The target was a light-independent protochlorophyllide reductase subunit B-like C-terminal domain-containing protein from Pseudomonadota.

Target sequence: MPEKQLETAGAEAGDTATLDAPTDAPTWTPDAEQELKKIPFFVRGKVKRNTERFAQARGDREITVETLYDAKAHYSA

Starting nanobody, numbered sequentially rather than by an antibody scheme: QVQLQESGGGLVQPGGSLRLSCAASGFTSSIVMMRWYRQAPGEEREFVAFIFLKSGRTNYADSVKGRFTISRDNGKNTLYLQMNSLKPEDTAVYFCVAFLRGFLESWGQGTQVTVSS

All structures and effects on binding described here were computed, and none was tested by experiment.

## Mutant 1: Phe103Tyr

Phe103, in the binder's CDR3 loop, sat among target Ile39, Val47, Leu68, Tyr69 and Lys72, with its backbone hydrogen-bonded to Tyr69. The predicted effect of Phe103Tyr on binding, judged against the starting design, was an improvement, and this mutant became the running best.

Tyrosine kept those contacts, while its hydroxyl bonded to the backbone of target Leu68 and its own backbone to Lys72. The gain probably came from adding polar contacts without giving up aromatic packing.

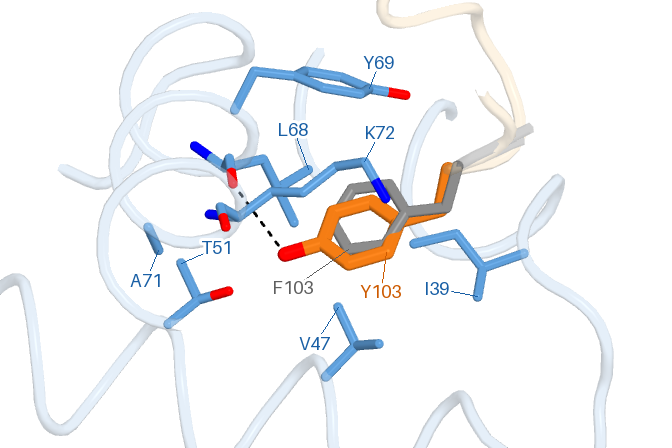
Phe103Tyr, with the old side chain in gray, the new one in orange and target residues, including Ile39, Val47 and Leu68, in blue. Dashes in these pictures mark polar contacts in a single prediction; the discussion ignores those that don't recur across predictions.

## Mutant 2: Arg101Thr

Arg101 in CDR3 formed a salt bridge with target Glu35 and lay against it, but was also near the positive charge of target Lys38. In the model, Arg101Thr appeared to boost binding, and it was carried forward.

Threonine still rested on Glu35, although the salt bridge was gone, as was the backbone bond from binder Tyr103 to target Lys72. Relief of repulsion from Lys38 may have outweighed both losses.

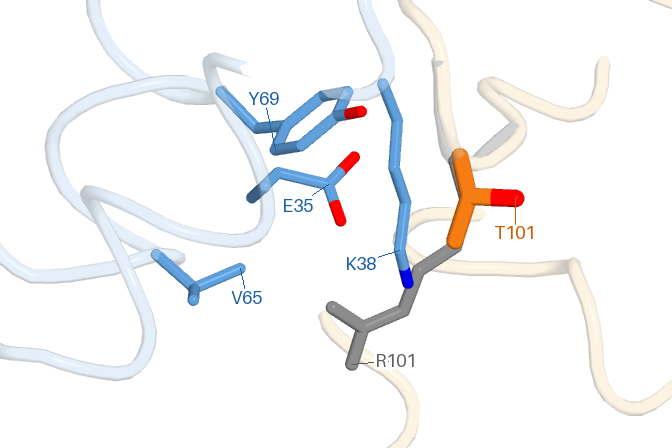
Arg101Thr beside target Glu35 and Lys38.

## Mutant 3: Phe52His/Thr101Gly/Tyr103Phe

Phe52 in CDR2 lay across target Glu66, Tyr69 and Asp70, binder Thr101 touched Glu35, and binder Tyr103 filled the pocket by Leu68. With histidine, glycine and phenylalanine in their respective places, the binder was predicted to underperform the running best by a wide margin.

His52 hydrogen-bonded to target Asp70 but no longer packed against it or Tyr69. Gly101 only grazed the target, Phe103 lacked the bond to Leu68, and binder Leu100 and Gly102 lost their backbone bonds to Tyr69. A looser hold on Tyr69 was a plausible cause, though no single substitution could be blamed.

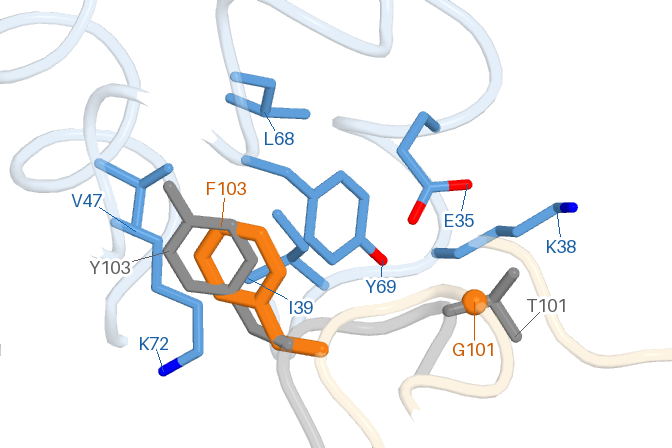
Tyr103Phe and Thr101Gly with target Glu35, Ile39, Leu68 and Tyr69.

## Mutant 4: Phe52Gly/Arg57Val/Leu100Gln

In CDR2, Phe52 covered target Glu66, Tyr69 and Asp70, and Arg57 formed salt bridges with both acids. The backbone of binder Leu100 bonded to Tyr69. The computed effect of Phe52Gly/Arg57Val/Leu100Gln, judged against the running best, was a large reduction in binding.

No reliable bound arrangement emerged, so new contacts could not be assigned. Removing an aromatic ring and a complementary charge together may have left CDR2 little to hold on with.

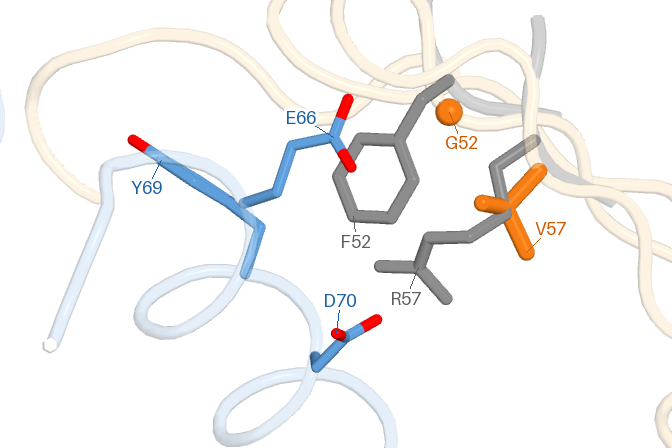
Phe52Gly and Arg57Val, laid onto the earlier design's pose, near target Glu66, Tyr69 and Asp70.

## Mutant 5: Phe50His

Phe50 in CDR2 only brushed target Asp70 and Ala73. According to the prediction, Phe50His appeared to compromise binding, and it was set aside.

Histidine kept a marginal contact with Asp70. Elsewhere, binder Thr101 came away from target Glu35, while binder Tyr103 regained its backbone bond to Lys72. These mixed changes did not clearly explain the decline.

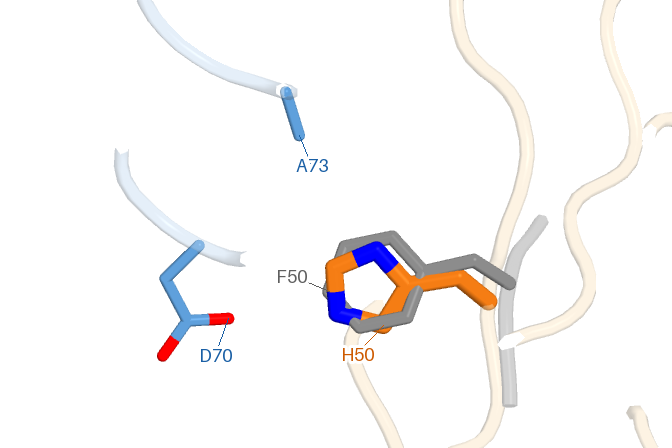
Phe50His near target Asp70 and Ala73.

## Mutant 6: Arg57Phe

Binder Arg57 paired its positive charge with target Glu66 and Asp70. When Arg57Phe was assessed, the modelled binder underperformed the running best.

Phenylalanine found no lasting contact with the target, although binder Tyr103 gained hydrogen bonds to target Lys72. The likely cost was the loss of the salt bridges, since a nonpolar ring offers carboxylates no complementary charge.

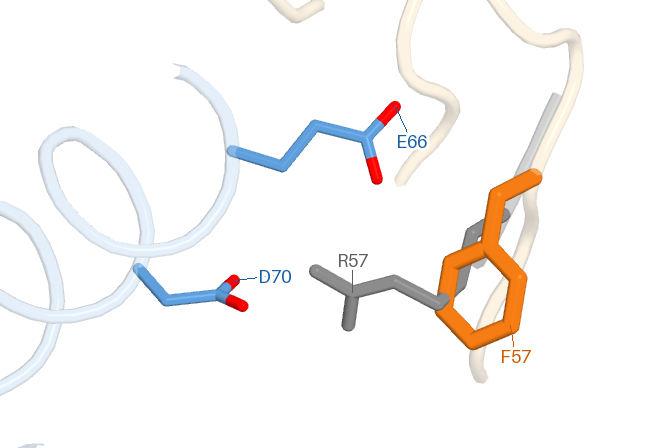
Arg57Phe opposite target Glu66 and Asp70.

## Mutant 7: Ser55Asp/Leu100Arg/Gly102Trp

Ser55 in CDR2 hydrogen-bonded to target Glu66. In CDR3, the backbones of Leu100 and Gly102 bonded to target Tyr69, and that of Gly102 also to Glu35. Relative to the running best, the expected effect of Ser55Asp/Leu100Arg/Gly102Trp was a steep fall in binding.

The binder could not be placed with confidence. Aspartate may have repelled Glu66, and tryptophan may have crowded a spot where glycine let the backbone approach closely, but neither substitution was tested alone.

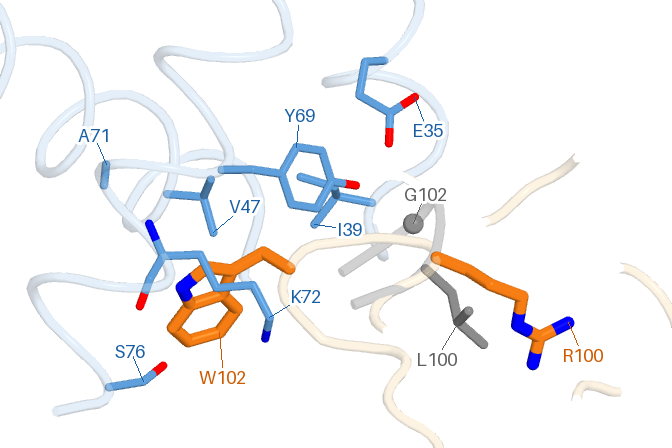
Gly102Trp and Leu100Arg, superimposed on the earlier design's pose, with target Glu35, Ile39, Tyr69 and Lys72.

## Mutant 8: Phe52Leu

The ring of binder Phe52 rested on target Glu66, Tyr69 and Asp70. In the calculation, Phe52Leu appeared to compromise binding severely.

This substitution alone left the complex without a trustworthy geometry. Because leucine is also hydrophobic, the result suggested that the site needed the breadth and flat shape of the phenyl ring as well as its nonpolar character.

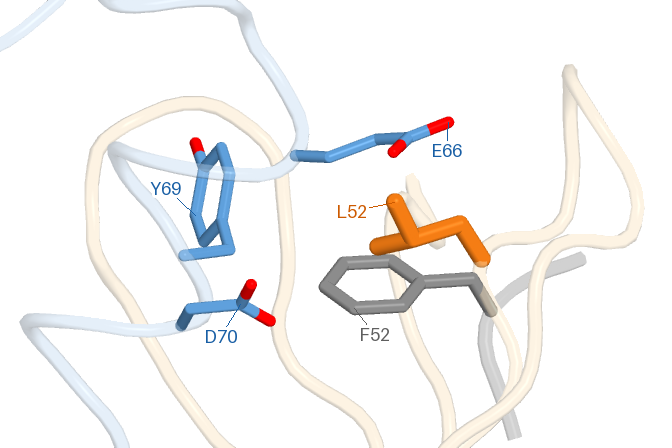
Phe52Leu with target Glu66, Tyr69 and Asp70.

## Mutant 9: Met33Phe/Thr101Asn/Tyr103Phe

Met33 in CDR1 leaned on target Tyr69, binder Thr101 touched Glu35, and binder Tyr103 hydrogen-bonded to Leu68 and Tyr69. Assessed with Met33Phe/Thr101Asn/Tyr103Phe, the binder fell far short of the running best in predicted binding.

Phe33 still met Tyr69, and Asn101 hydrogen-bonded to Glu35, but Phe103 kept only its packing. Binder Phe99 also parted from target Tyr69 and Ala73, and binder Leu100 lost its bond to Tyr69. Together, the substitutions seemed to have disturbed the seating of CDR3.

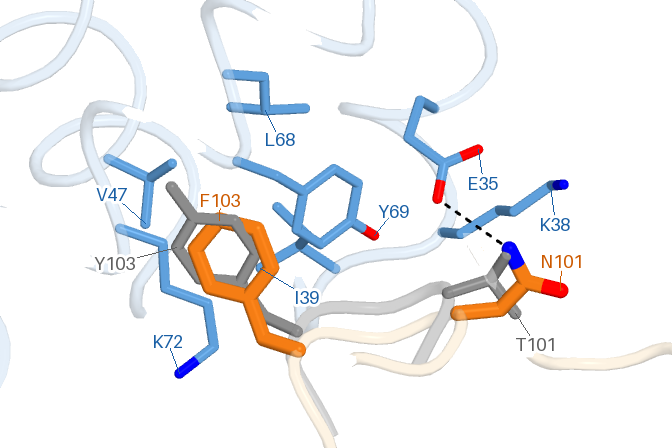
Tyr103Phe and Thr101Asn among target Glu35, Leu68, Tyr69 and Lys72.

## Mutant 10: Glu105Tyr

Glu105 in CDR3 lay along target Lys72 and formed a salt bridge with it. The modelled effect of Glu105Tyr on binding, judged against the running best, was a large reduction.

Tyrosine made no persistent contact. Packing was also lost between binder Met33 and target Tyr69, and between binder Phe99 and target Ala73, which suggested that the charge pair had steadied neighbouring parts of the interface.

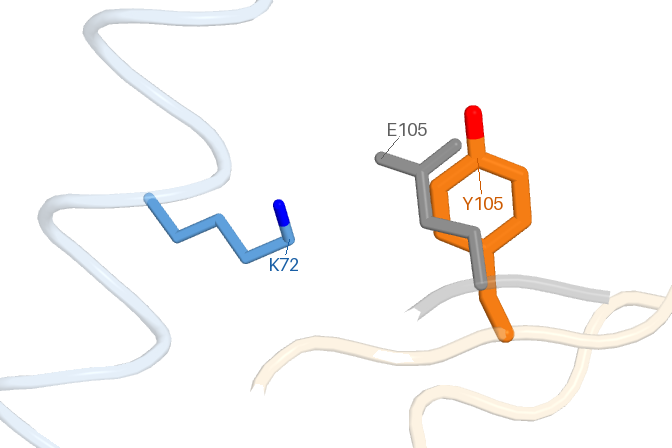
Glu105Tyr beside target Lys72.

## Mutant 11: Met33His

The flexible side chain of binder Met33 pressed against target Tyr69. By the model's estimate, Met33His appeared to weaken binding greatly.

Histidine left Tyr69 and only skimmed Asp70, and added hydrogen bonds from binder Tyr103 to target Lys72 did not compensate. A stiffer, more polar side chain probably could not cover the tyrosine ring as methionine had.

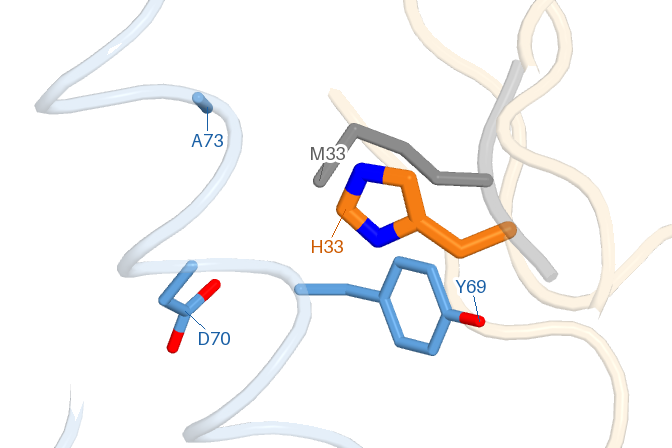
Met33His with target Tyr69, Asp70 and Ala73.

## Mutant 12: Leu100Gly

Binder Leu100 engaged target Tyr69 through a backbone hydrogen bond. Once Leu100Gly was introduced, the binder was computed to perform far below the running best.

Glycine retained that bond, and only the contact between binder Phe99 and target Ala73 disappeared, which hardly accounted for so large an effect. Leucine may have supported the shape of CDR3, whereas glycine's flexibility would make the loop costlier to order on binding.

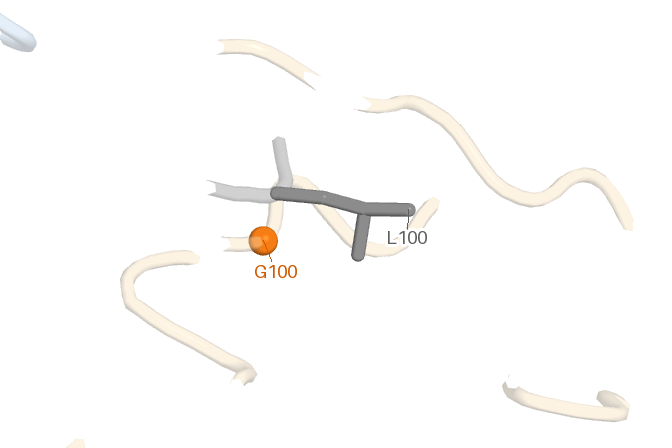
Leu100Gly, with no target residue close enough to be drawn.

## Mutant 13: Tyr103Trp

Binder Tyr103 occupied the pocket of target Ile39, Val47, Leu68, Tyr69 and Lys72, hydrogen-bonding to Leu68 and Tyr69. The predicted effect of Tyr103Trp on binding was roughly neutral, and the running best kept tyrosine.

Tryptophan touched the same residues without those hydrogen bonds, and binder Gly102 lost its bond to Tyr69. The larger ring may have made up the difference through packing, so the hydroxyl was apparently only one way to suit this pocket.

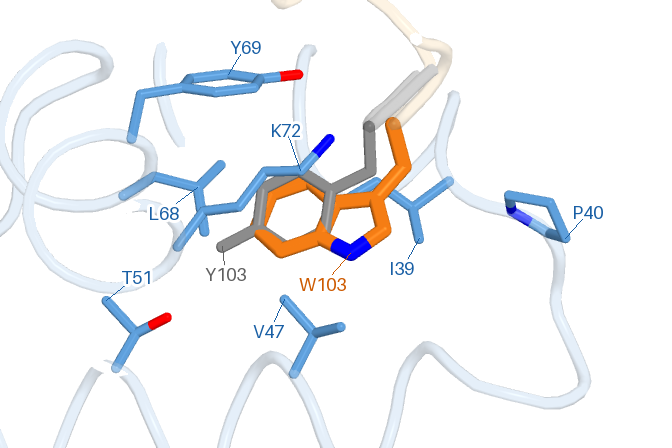
Tyr103Trp among target Ile39, Pro40, Val47, Leu68 and Tyr69.

## Mutant 14: Leu100Tyr/Thr101His/Tyr103Glu

Within CDR3, Leu100 bonded to target Tyr69, Thr101 rested on target Glu35, and Tyr103 filled the largely nonpolar pocket. In the prediction, Leu100Tyr/Thr101His/Tyr103Glu appeared to compromise binding heavily.

Modelling gave no dependable complex. Burying a glutamate beside target Ile39, Val47 and Leu68 would be costly, because the charge must shed its water, though the other two substitutions may also have contributed.

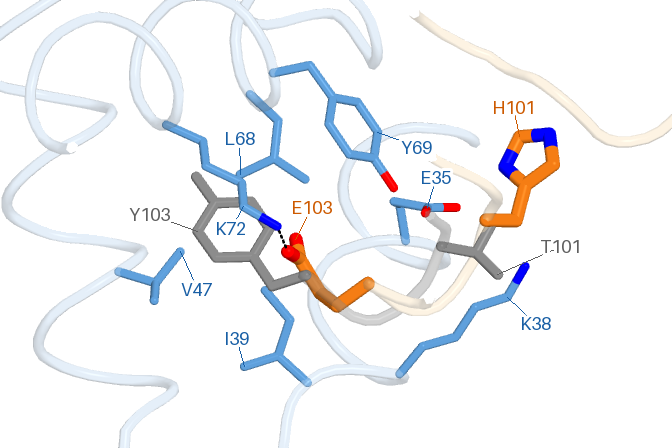
Tyr103Glu and Thr101His, overlaid on the earlier design's pose, with target Glu35, Ile39, Val47 and Leu68.

## Mutant 15: Arg57Gln

Binder Arg57 bridged the carboxylates of target Glu66 and Asp70. With Arg57Gln, the binder was expected to trail the running best by a long way.

Glutamine made only glancing contact with Glu66, and binder Phe52 slipped off target Tyr69, although binder Tyr103 gained a backbone bond to Lys72. Taken with Arg57Phe, this implied that arginine's charge and reach mattered, since neither a polar nor an aromatic replacement sufficed.

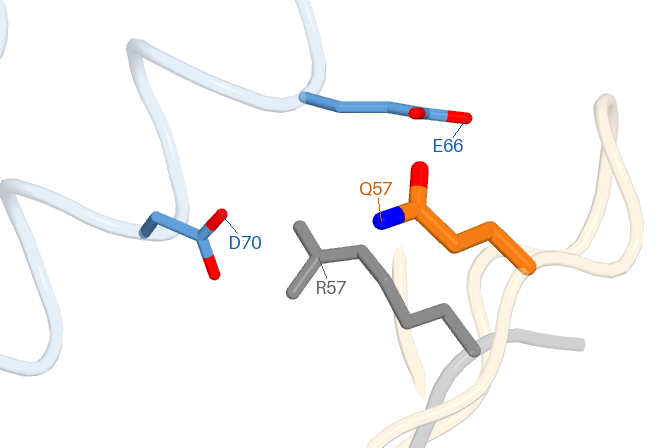
Arg57Gln facing target Glu66 and Asp70.

## Mutant 16: Val32Ile/Phe52Tyr/Thr58Ala

Val32 in CDR1 touched target Tyr69. In CDR2, Phe52 lay over target Glu66, Tyr69 and Asp70, while Thr58 had no consistent partner. The computed effect of Val32Ile/Phe52Tyr/Thr58Ala on binding, judged against the running best, was an improvement, and all three substitutions were carried forward.

Ile32 reached target Val65 as well as Tyr69. Tyr52 preserved the ring's packing and added hydrogen bonds to the Asp70 side chain and the backbones of Glu66 and Asp70. Ala58 stayed out of steady contact, and binder Tyr103 gained hydrogen bonds to target Lys72. Both the extra nonpolar contact and the new hydroxyl plausibly helped, but their contributions could not be separated.

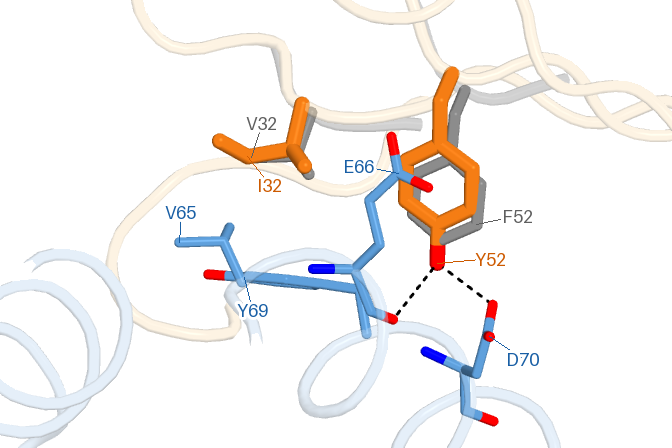
Phe52Tyr and Val32Ile with target Val65, Glu66, Tyr69 and Asp70.

## Mutant 17: Ile32Arg

Binder Ile32 nestled against target Val65 and Tyr69. In the model, Ile32Arg appeared to be about neutral for binding, so the running best kept isoleucine.

Arginine held on to Tyr69 and exchanged Val65 for a salt bridge with target Glu35, which brought it near the like charge of Lys38. Binder Thr101 gained contact with Lys38, but binder Gly102 lost its backbone bonds to Glu35 and Tyr69, and Tyr103 its bond to Tyr69. Gains and losses seemed to cancel.

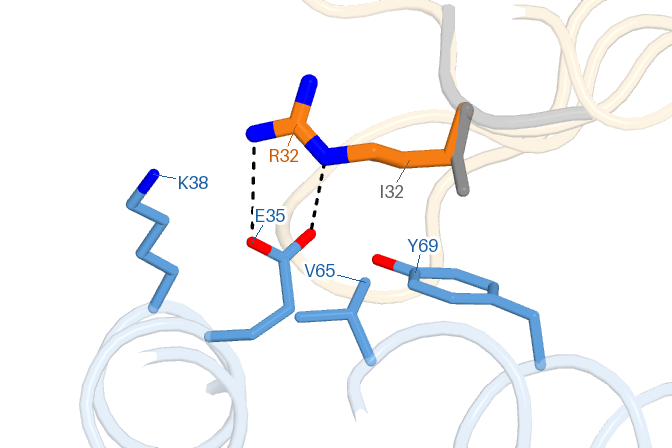
Ile32Arg near target Glu35, Lys38, Val65 and Tyr69.

## The resulting design and the target's preferences

The best design overall was mutant 16, which carried Val32Ile/Phe52Tyr/Thr58Ala/Arg101Thr/Phe103Tyr. It was predicted to bind far better than the starting nanobody, and its interface was modelled with confidence.

Final sequence: QVQLQESGGGLVQPGGSLRLSCAASGFTSSIIMMRWYRQAPGEEREFVAFIYLKSGRANYADSVKGRFTISRDNGKNTLYLQMNSLKPEDTAVYFCVAFLTGYLESWGQGTQVTVSS

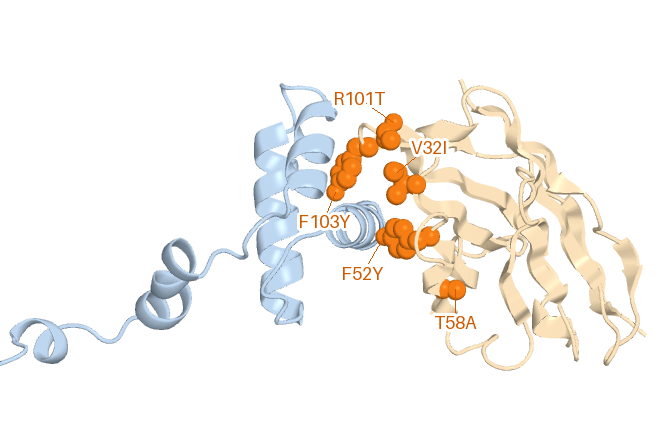
The whole final complex, with the target in pale blue, the binder in pale orange and side chains that differ from the start as orange spheres.

The predictions favored a binder that surrounded target Tyr69, using the side chains of Ile32, Met33, Tyr52, Phe99 and Tyr103 together with backbone hydrogen bonds from CDR3. Two aromatic positions on the binder stood out. At 103, tyrosine suited the pocket by target Ile39, Val47 and Leu68 better than phenylalanine, and tryptophan did about as well as tyrosine. At 52, a six-membered aromatic ring was preferred, with tyrosine present in the best combination.

Around this core, the predictions favored matched polar partners: binder Arg57 for target Glu66 and Asp70, and binder Glu105 for target Lys72. At binder position 101, near both Glu35 and Lys38 of the target, small neutral threonine was preferred to arginine, whereas position 32 accepted either isoleucine or arginine. Binder Ser55 and Gly102 supplied hydrogen bonds and looked worth keeping, although neither was changed alone.

The binder substitutions to avoid, according to the models, were removing the charge at 57 or 105, replacing the ring at 52 with leucine, and placing histidine at 33 or 50 or glycine at 100. Phe50 and Leu100 offered a wider caution: a side chain with little direct target contact could still matter to predicted binding.